A phenylalanine on a strand of HynD, a protein from Desulfovibrionaceae, stands out in the largely hydrophobic site that a nanobody covers here. The structures and the direction of every binding change come from computation, and no measurement has confirmed them.

HynD target: MCLATPCKIVEFEDDDVARVQVGDSETFIKCVVMLLPEKPAIGEYVLVHAGFAINVVEEEEARKTIALLEEMTELTGVKPVGNTAFDLSE

Starting nanobody: QVQLVESGGGLVQAGGSLRLSCAASGFTSSNYNFAWFRRAPGKEREFVAAITSADGDTFYTDSVKGRFTISRDHAKNTVSLQMNSLRPEDTAVYYCATVDMDTFTPYWGQGTRVTVSA

Computed backbone of the complex, before any changes:
Amino acid sequence: MCLATPCKIVEFEDDDVARVQVGDSETFIKCVVMLLPEKPAIGEYVLVHAGFAINVVEEEEARKTIALLEEMTELTGVKPVGNTAFDLSE
Amino acid sequence: QVQLVESGGGLVQAGGSLRLSCAASGFTSSNYNFAWFRRAPGKEREFVAAITSADGDTFYTDSVKGRFTISRDHAKNTVSLQMNSLRPEDTAVYYCATVDMDTFTPYWGQGTRVTVSA
Repeated sequence: MCLATPCKIVEFEDDDVARVQVGDSETFIKCVVMLLPEKPAIGEYVLVHAGFAINVVEEEEARKTIALLEEMTELTGVKPVGNTAFDLSE
Repeated sequence: QVQLVESGGGLVQAGGSLRLSCAASGFTSSNYNFAWFRRAPGKEREFVAAITSADGDTFYTDSVKGRFTISRDHAKNTVSLQMNSLRPEDTAVYYCATVDMDTFTPYWGQGTRVTVSA
């Protein structure tokens, strides 16, 4: 199973395109939110795959996931197997 | 200019199957993701299935998992939706959509009607 880093919505460029922060990092990417049943709000967390936001993740769950991935990185010195939100293996 | 034309809609009995096709043309790049959406009478358009261009990964809304299969034929530049075990609640106009992942520009087809009778 691949672990994906939740991304926080920071702004919209239009109704369908969001700019998101990858976890707590300084990395920002674009994604389309049109697959989601409702348009997410700024500050909400999404999982992104190949430019699609595919799920909204509850904030508490997102924060736990981010913390877990950071802890795994500290314990191993490397990123988790399967990479994060950009892993296309599944 | 990008054009999407859906076909394969019709009337089918519950439990039956249909295969929708989406013929795509006019692409100026190779980085396009495809999706199917549907609009049931009196409801807003909802996501059904998607397939990514990069790795061919697929995604489905929960209500269709295990029943619908999205696939892509790169040689014919078509995207298909195989719909099995159809239910009356699958009755809708189905839309093919694509997104240019270089510009984040969506394109929509005209829709094909699917009616599933009890």

Numbering runs sequentially along each chain and follows no antibody scheme. At the start, the binder's Asn33, Ala50 and Thr52 surround target Phe52, while its framework residues Phe37, Phe47 and Trp108 cover target Met34 and Leu35. Each candidate is made from the running best, initially this starting design, and compared with it.

Q: What does N33Y do in CDR1?

A: Predicted binding is much weaker. Binder Asn33 hydrogen-bonds to the backbone of target Ala50 and rests against target Phe52. Tyrosine yields no reliable pose, so a poor fit of its large ring is only an inference.

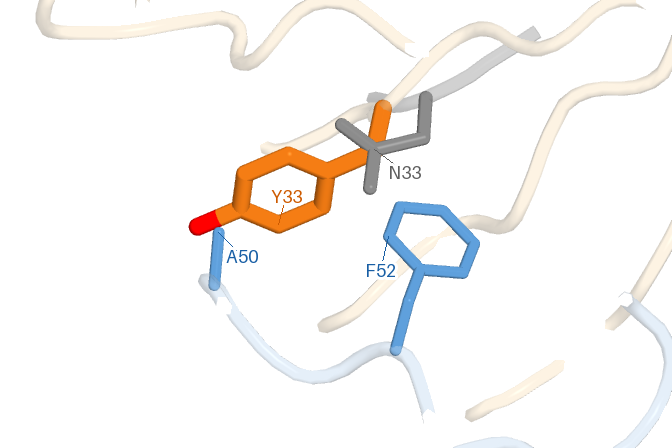
N33Y beside target Ala50 and Phe52, with the old side chain gray, the new one orange and target residues blue. These views use one predicted model apiece and draw its polar contacts as dashes; only those that persist from model to model count as bonds in the text.

Q: How does N33L+F104D fare?

A: This candidate is expected to be a far weaker binder and cannot be placed with confidence. In CDR3, Phe104 originally lies against target Val17, Lys30 and Cys31. A small charged group may suit that surface poorly, but the pair does not separate the two effects.

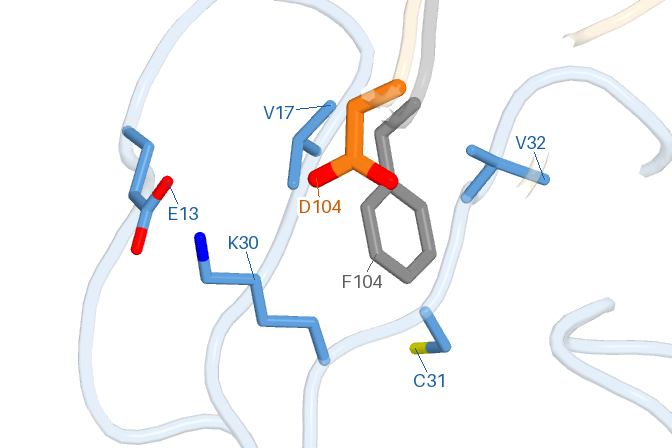
F104D laid onto the earlier pose, with target Glu13, Val17, Lys30, Cys31 and Val32.

Q: What follows from N33F?

A: The substitution is computed to be unfavorable. Like tyrosine, phenylalanine puts a ring where a compact amide meets target Ala50 and Phe52. Crowding is plausible, though the pose is too uncertain to show it.

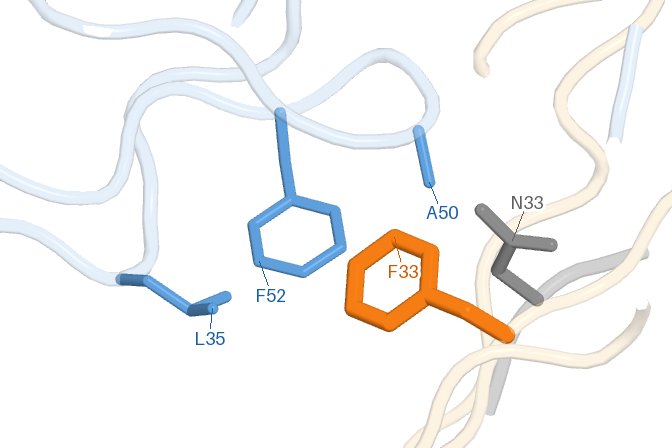
N33F with target Leu35, Ala50 and Phe52.

Q: What about A50K in CDR2?

A: Predicted binding is far weaker, with no dependable pose. The binder's Ala50 tucks its methyl group against target Leu35 and Phe52, a nonpolar spot that probably cannot accommodate a long, charged lysine.

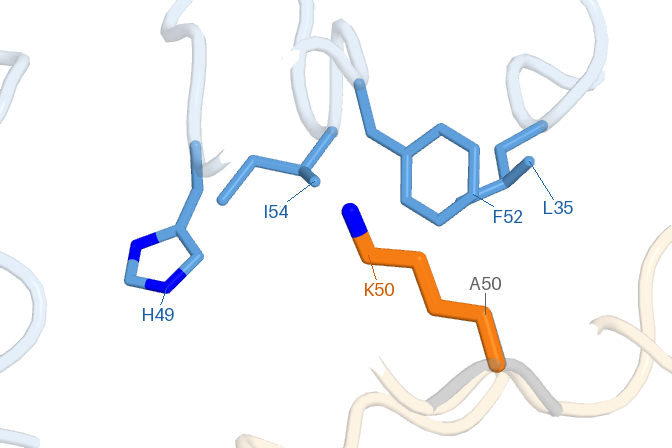
A50K laid onto the earlier pose, with target Leu35, His49, Phe52 and Ile54.

Q: How does V99I in CDR3 compare?

A: Predicted binding is about the same. Valine touches target Val32 and Met34, whereas isoleucine touches Met34 and Phe52. Binder Thr52 meanwhile loses target Phe52, so the extra carbon seems merely to redistribute packing.

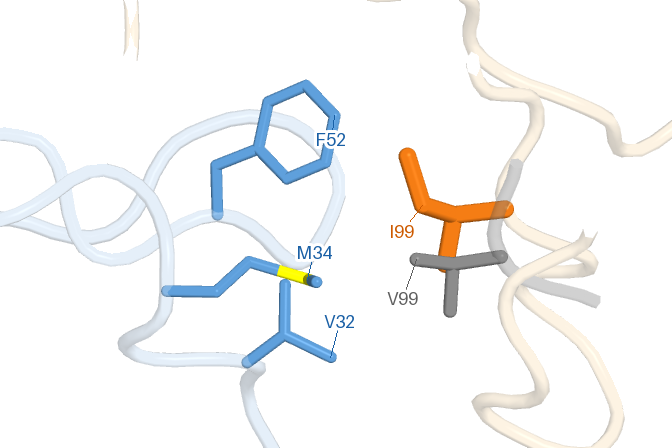
V99I with target Val32, Met34 and Phe52.

Q: What does P106F do in CDR3?

A: It is computed to be neutral. Proline only grazes target Asp16 and Met34, while phenylalanine lies against both and reaches target Val17 and Val32. The contacts do not explain why this broader coverage brings no gain.

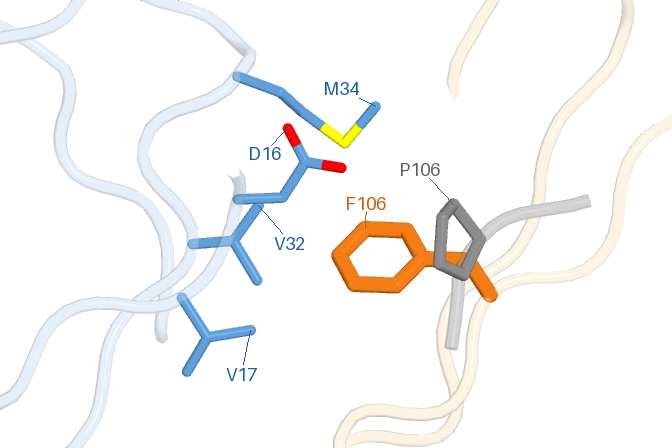
P106F with target Asp16, Val17, Val32 and Met34.

Q: What comes of N33F+F104W?

A: The pair is computed to be strongly unfavorable and gives no trustworthy pose. N33F alone costs less, which suggests that tryptophan adds a penalty, perhaps by outgrowing the space binder Phe104 fills beside target Val17, Lys30 and Cys31.

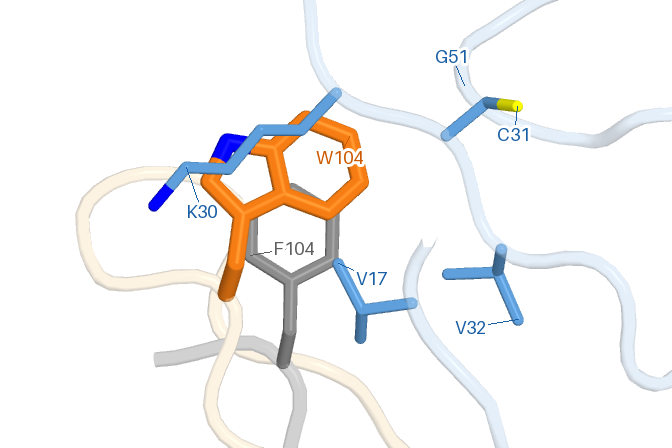
F104W with target Val17, Lys30, Cys31, Val32 and Gly51.

Q: How does N33V fare?

A: A much weaker binder is expected. No reliable pose shows what replaces asparagine's contacts with target Ala50 and Phe52. Valine is small, but it branches right next to the backbone, a shape that may be awkward here.

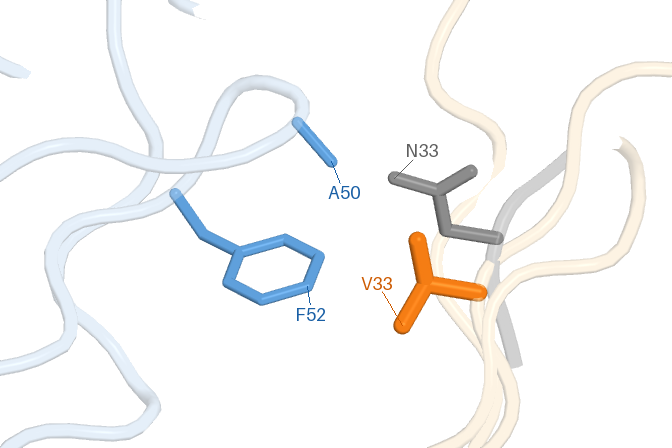
N33V with target Ala50 and Phe52.

Q: What is the effect of A54L in CDR2?

A: Predicted binding is essentially unchanged. Neither side chain holds a steady contact with the target, so the added hydrophobic surface apparently goes unused. Elsewhere, binder Thr52 loses touch with target Phe52.

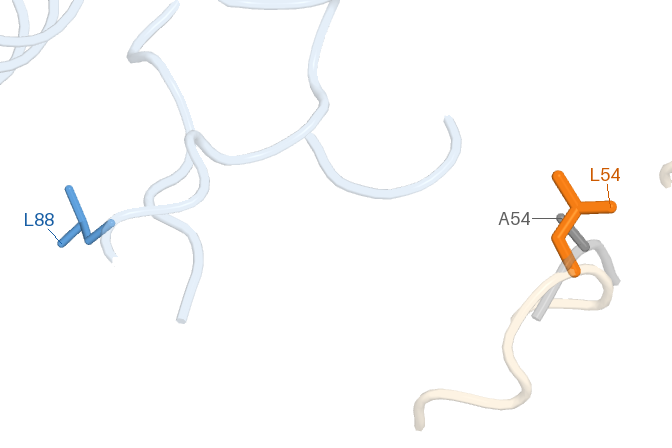
A54L with target Leu88.

Q: What happens with N33E?

A: The substitution is computed to be neutral, although the pose shifts. Glutamate touches target Ala50 without the hydrogen bond or the Phe52 contact. The binder's Ala50 and Thr52 also leave target Phe52, and its Phe37 leaves target Met34. In possible compensation, binder Ala35 meets target Phe52 and binder Glu44 meets target Pro37, though near the like charge of target Glu38.

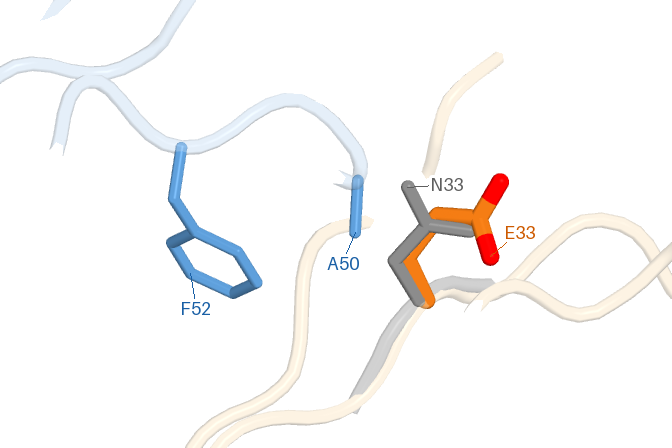
N33E with target Ala50 and Phe52, the old binder laid onto the new pose.

Q: And N33D?

A: Predicted binding stays level, again in a shifted pose. Aspartate keeps only a packing contact with target Ala50. Target Phe52 trades the binder's Ala50 and Thr52 for its Ala35 and Ala97. Binder Phe47 gains target Ile54, while binder Asp57 loses its hydrogen bond to target His49. The exchanges appear to cancel.

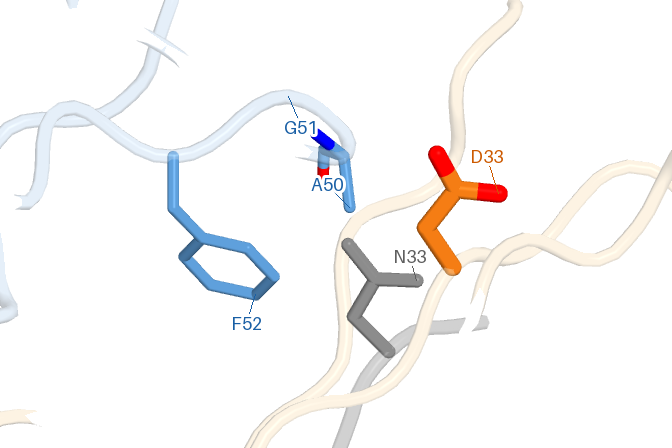
N33D with target Ala50, Gly51 and Phe52.

Q: What does F34D do in CDR1?

A: This candidate is expected to be a stronger binder and becomes the running best. Neither residue at binder position 34 steadily touches the target, so contacts do not explain the gain. An indirect effect on the loop is possible.

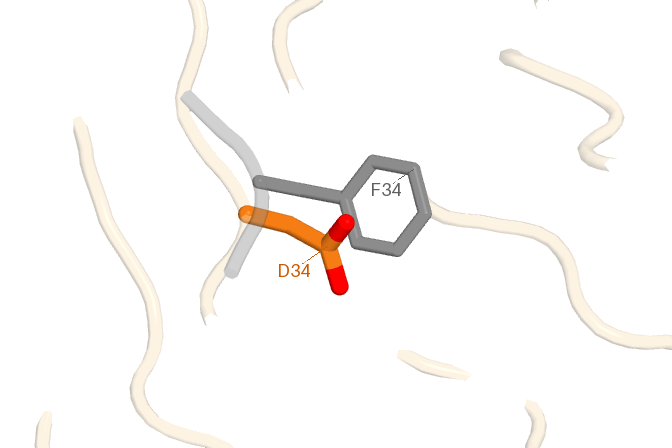
F34D, with no target residue close enough to be drawn.

Q: With F34D carried forward, how does D57R in CDR2 compare?

A: There is no clear change in predicted binding. Aspartate hydrogen-bonds to target His49, and arginine leans against that residue instead. The sign of the charge seems to matter little here.

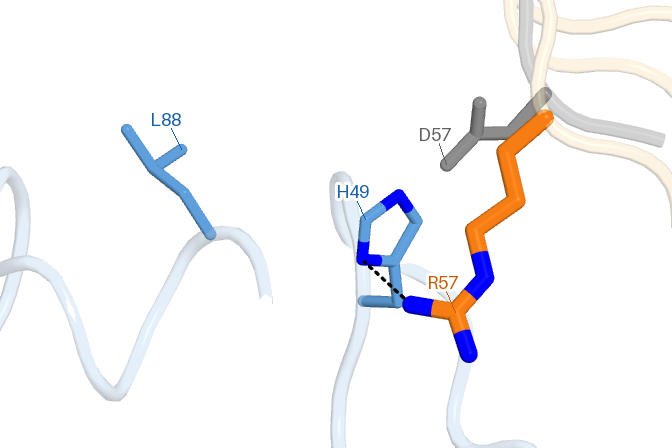
D57R with target His49 and Leu88.

Q: What follows from P106I?

A: Predicted binding is stronger, and P106I joins F34D in the running best. Proline by now only brushes target Asp16. Isoleucine settles against target Asp16 and Met34, and binder Phe104 gains target Val32. Since phenylalanine at 106 also adds contacts but no benefit, the aliphatic shape may matter more than coverage.

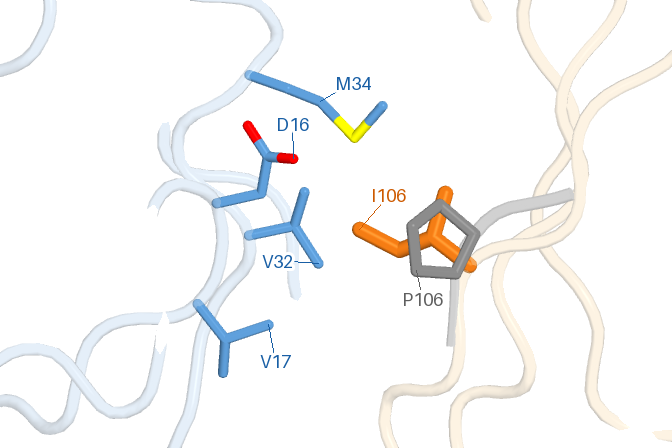
P106I with target Asp16, Val17, Val32 and Met34.

Q: What does N33L do on this background?

A: It is computed to be neutral and is not kept. Leucine gives up the hydrogen bond to target Ala50, retains target Phe52 and adds target Leu35, so nonpolar packing may offset the lost bond. Binder Arg45 forms a salt bridge with target Asp16, while binder Ala50 loses target Phe52 and binder Thr52 loses target Ala50.

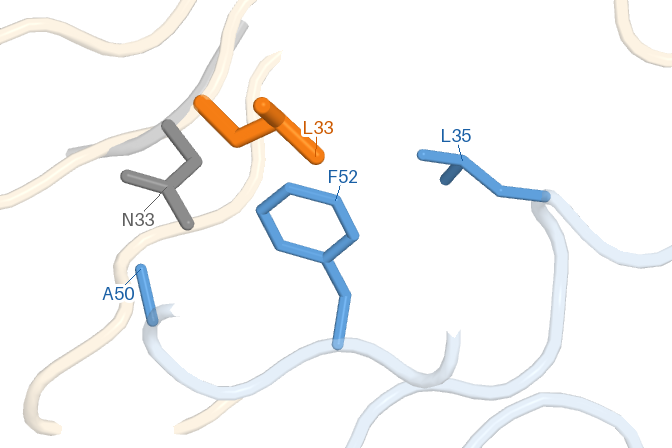
N33L with target Leu35, Ala50 and Phe52.

Q: How does A50G fare?

A: The candidate is expected to bind about equally well. Alanine contacts target Leu35 and Phe52, whereas glycine scarcely reaches Phe52. Binder Phe104 loses target Val32 and binder Trp108 loses target Met34, perhaps balanced by a salt bridge from binder Arg45 to target Asp16.

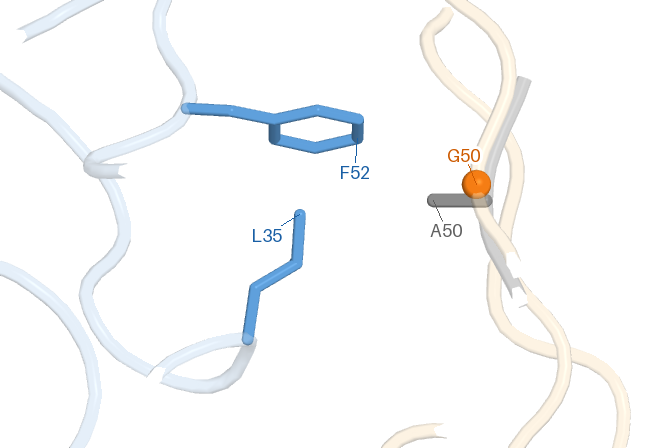
A50G with target Leu35 and Phe52.

Q: What is the effect of I106H?

A: Predicted binding is much weaker. Histidine keeps isoleucine's contact with target Asp16 but loses target Met34. Its polar ring is probably a poorer partner for that nonpolar side chain.

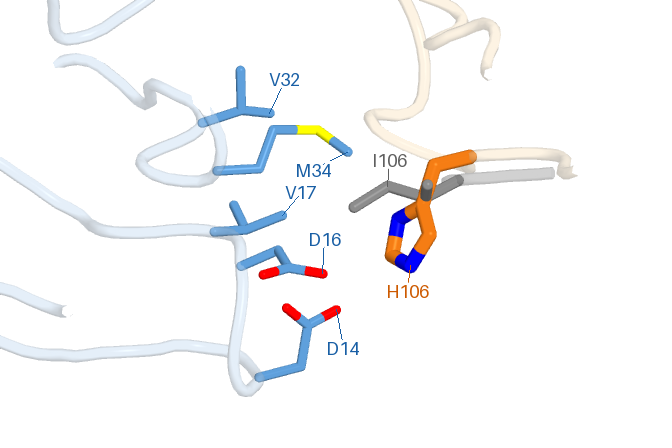
I106H with target Asp14, Asp16, Val17, Val32 and Met34.

Q: What comes of N33L+M101L?

A: The pair is computed to be favorable and enters the running best. Binder Leu33 again exchanges the hydrogen bond for packing across target Leu35 and Phe52, and Leu101 in CDR3 touches target Gly51 as methionine does. The salt bridge and lost contacts seen with N33L alone recur, while binder Phe104 gains target Gly51 and loses target Val32. Because N33L alone is neutral, M101L appears to make the difference, but whether it needs Leu33 is untested.

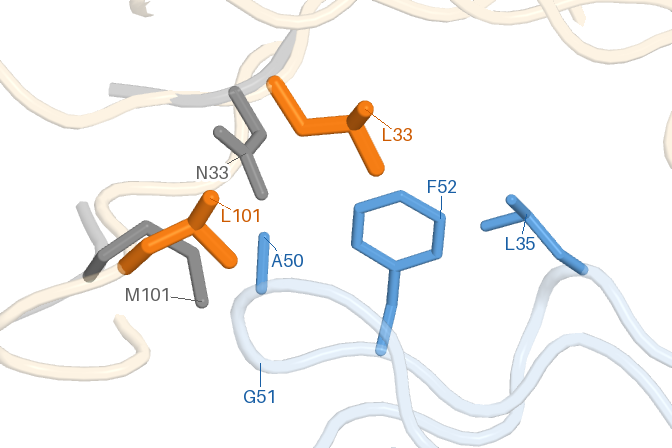
N33L+M101L with target Leu35, Ala50, Gly51 and Phe52.

The overall best carries N33L+F34D+M101L+P106I. It is expected to be a much stronger binder than the start, and its modelled interface is moderately confident.

Final nanobody: QVQLVESGGGLVQAGGSLRLSCAASGFTSSNYLDAWFRRAPGKEREFVAAITSADGDTFYTDSVKGRFTISRDHAKNTVSLQMNSLRPEDTAVYYCATVDLDTFTIYWGQGTRVTVSA

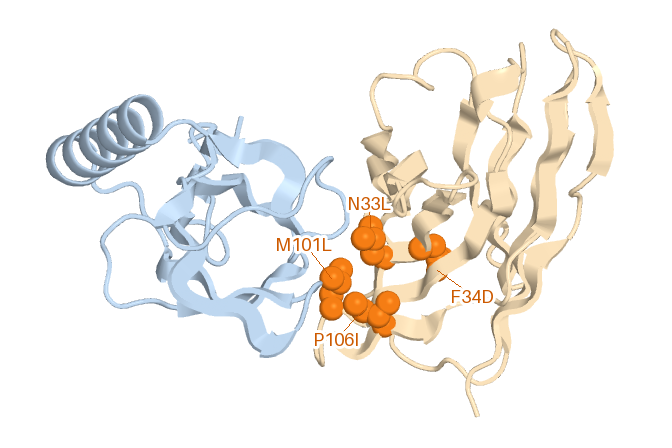
The final complex, with the target pale blue, the binder pale orange and side chains that differ from the start as orange spheres.

For this target, the predictions favor a mostly hydrophobic face built from both loops and framework. The binder's Leu33, Thr52 and Phe59 surround target Phe52, with Phe59 also reaching target His49 and Ile54. Its Leu33 and Phe47 cover target Leu35, and its Phe37, Val99, Ile106 and Trp108 enclose target Met34. Binder Arg45 pairs with target Asp16, though that bridge also appears in candidates with no predicted gain.

On the binder, the predictions favor a tiny side chain at 50, isoleucine at 106, the original phenylalanine at 104, and leucines together at 33 and 101. They also favor aspartate at 34, for reasons the contacts leave open. They disfavor tyrosine, phenylalanine or valine at 33, lysine at 50 and histidine at 106. Aspartate and tryptophan at 104 look risky too, although each is tried only alongside a substitution at 33.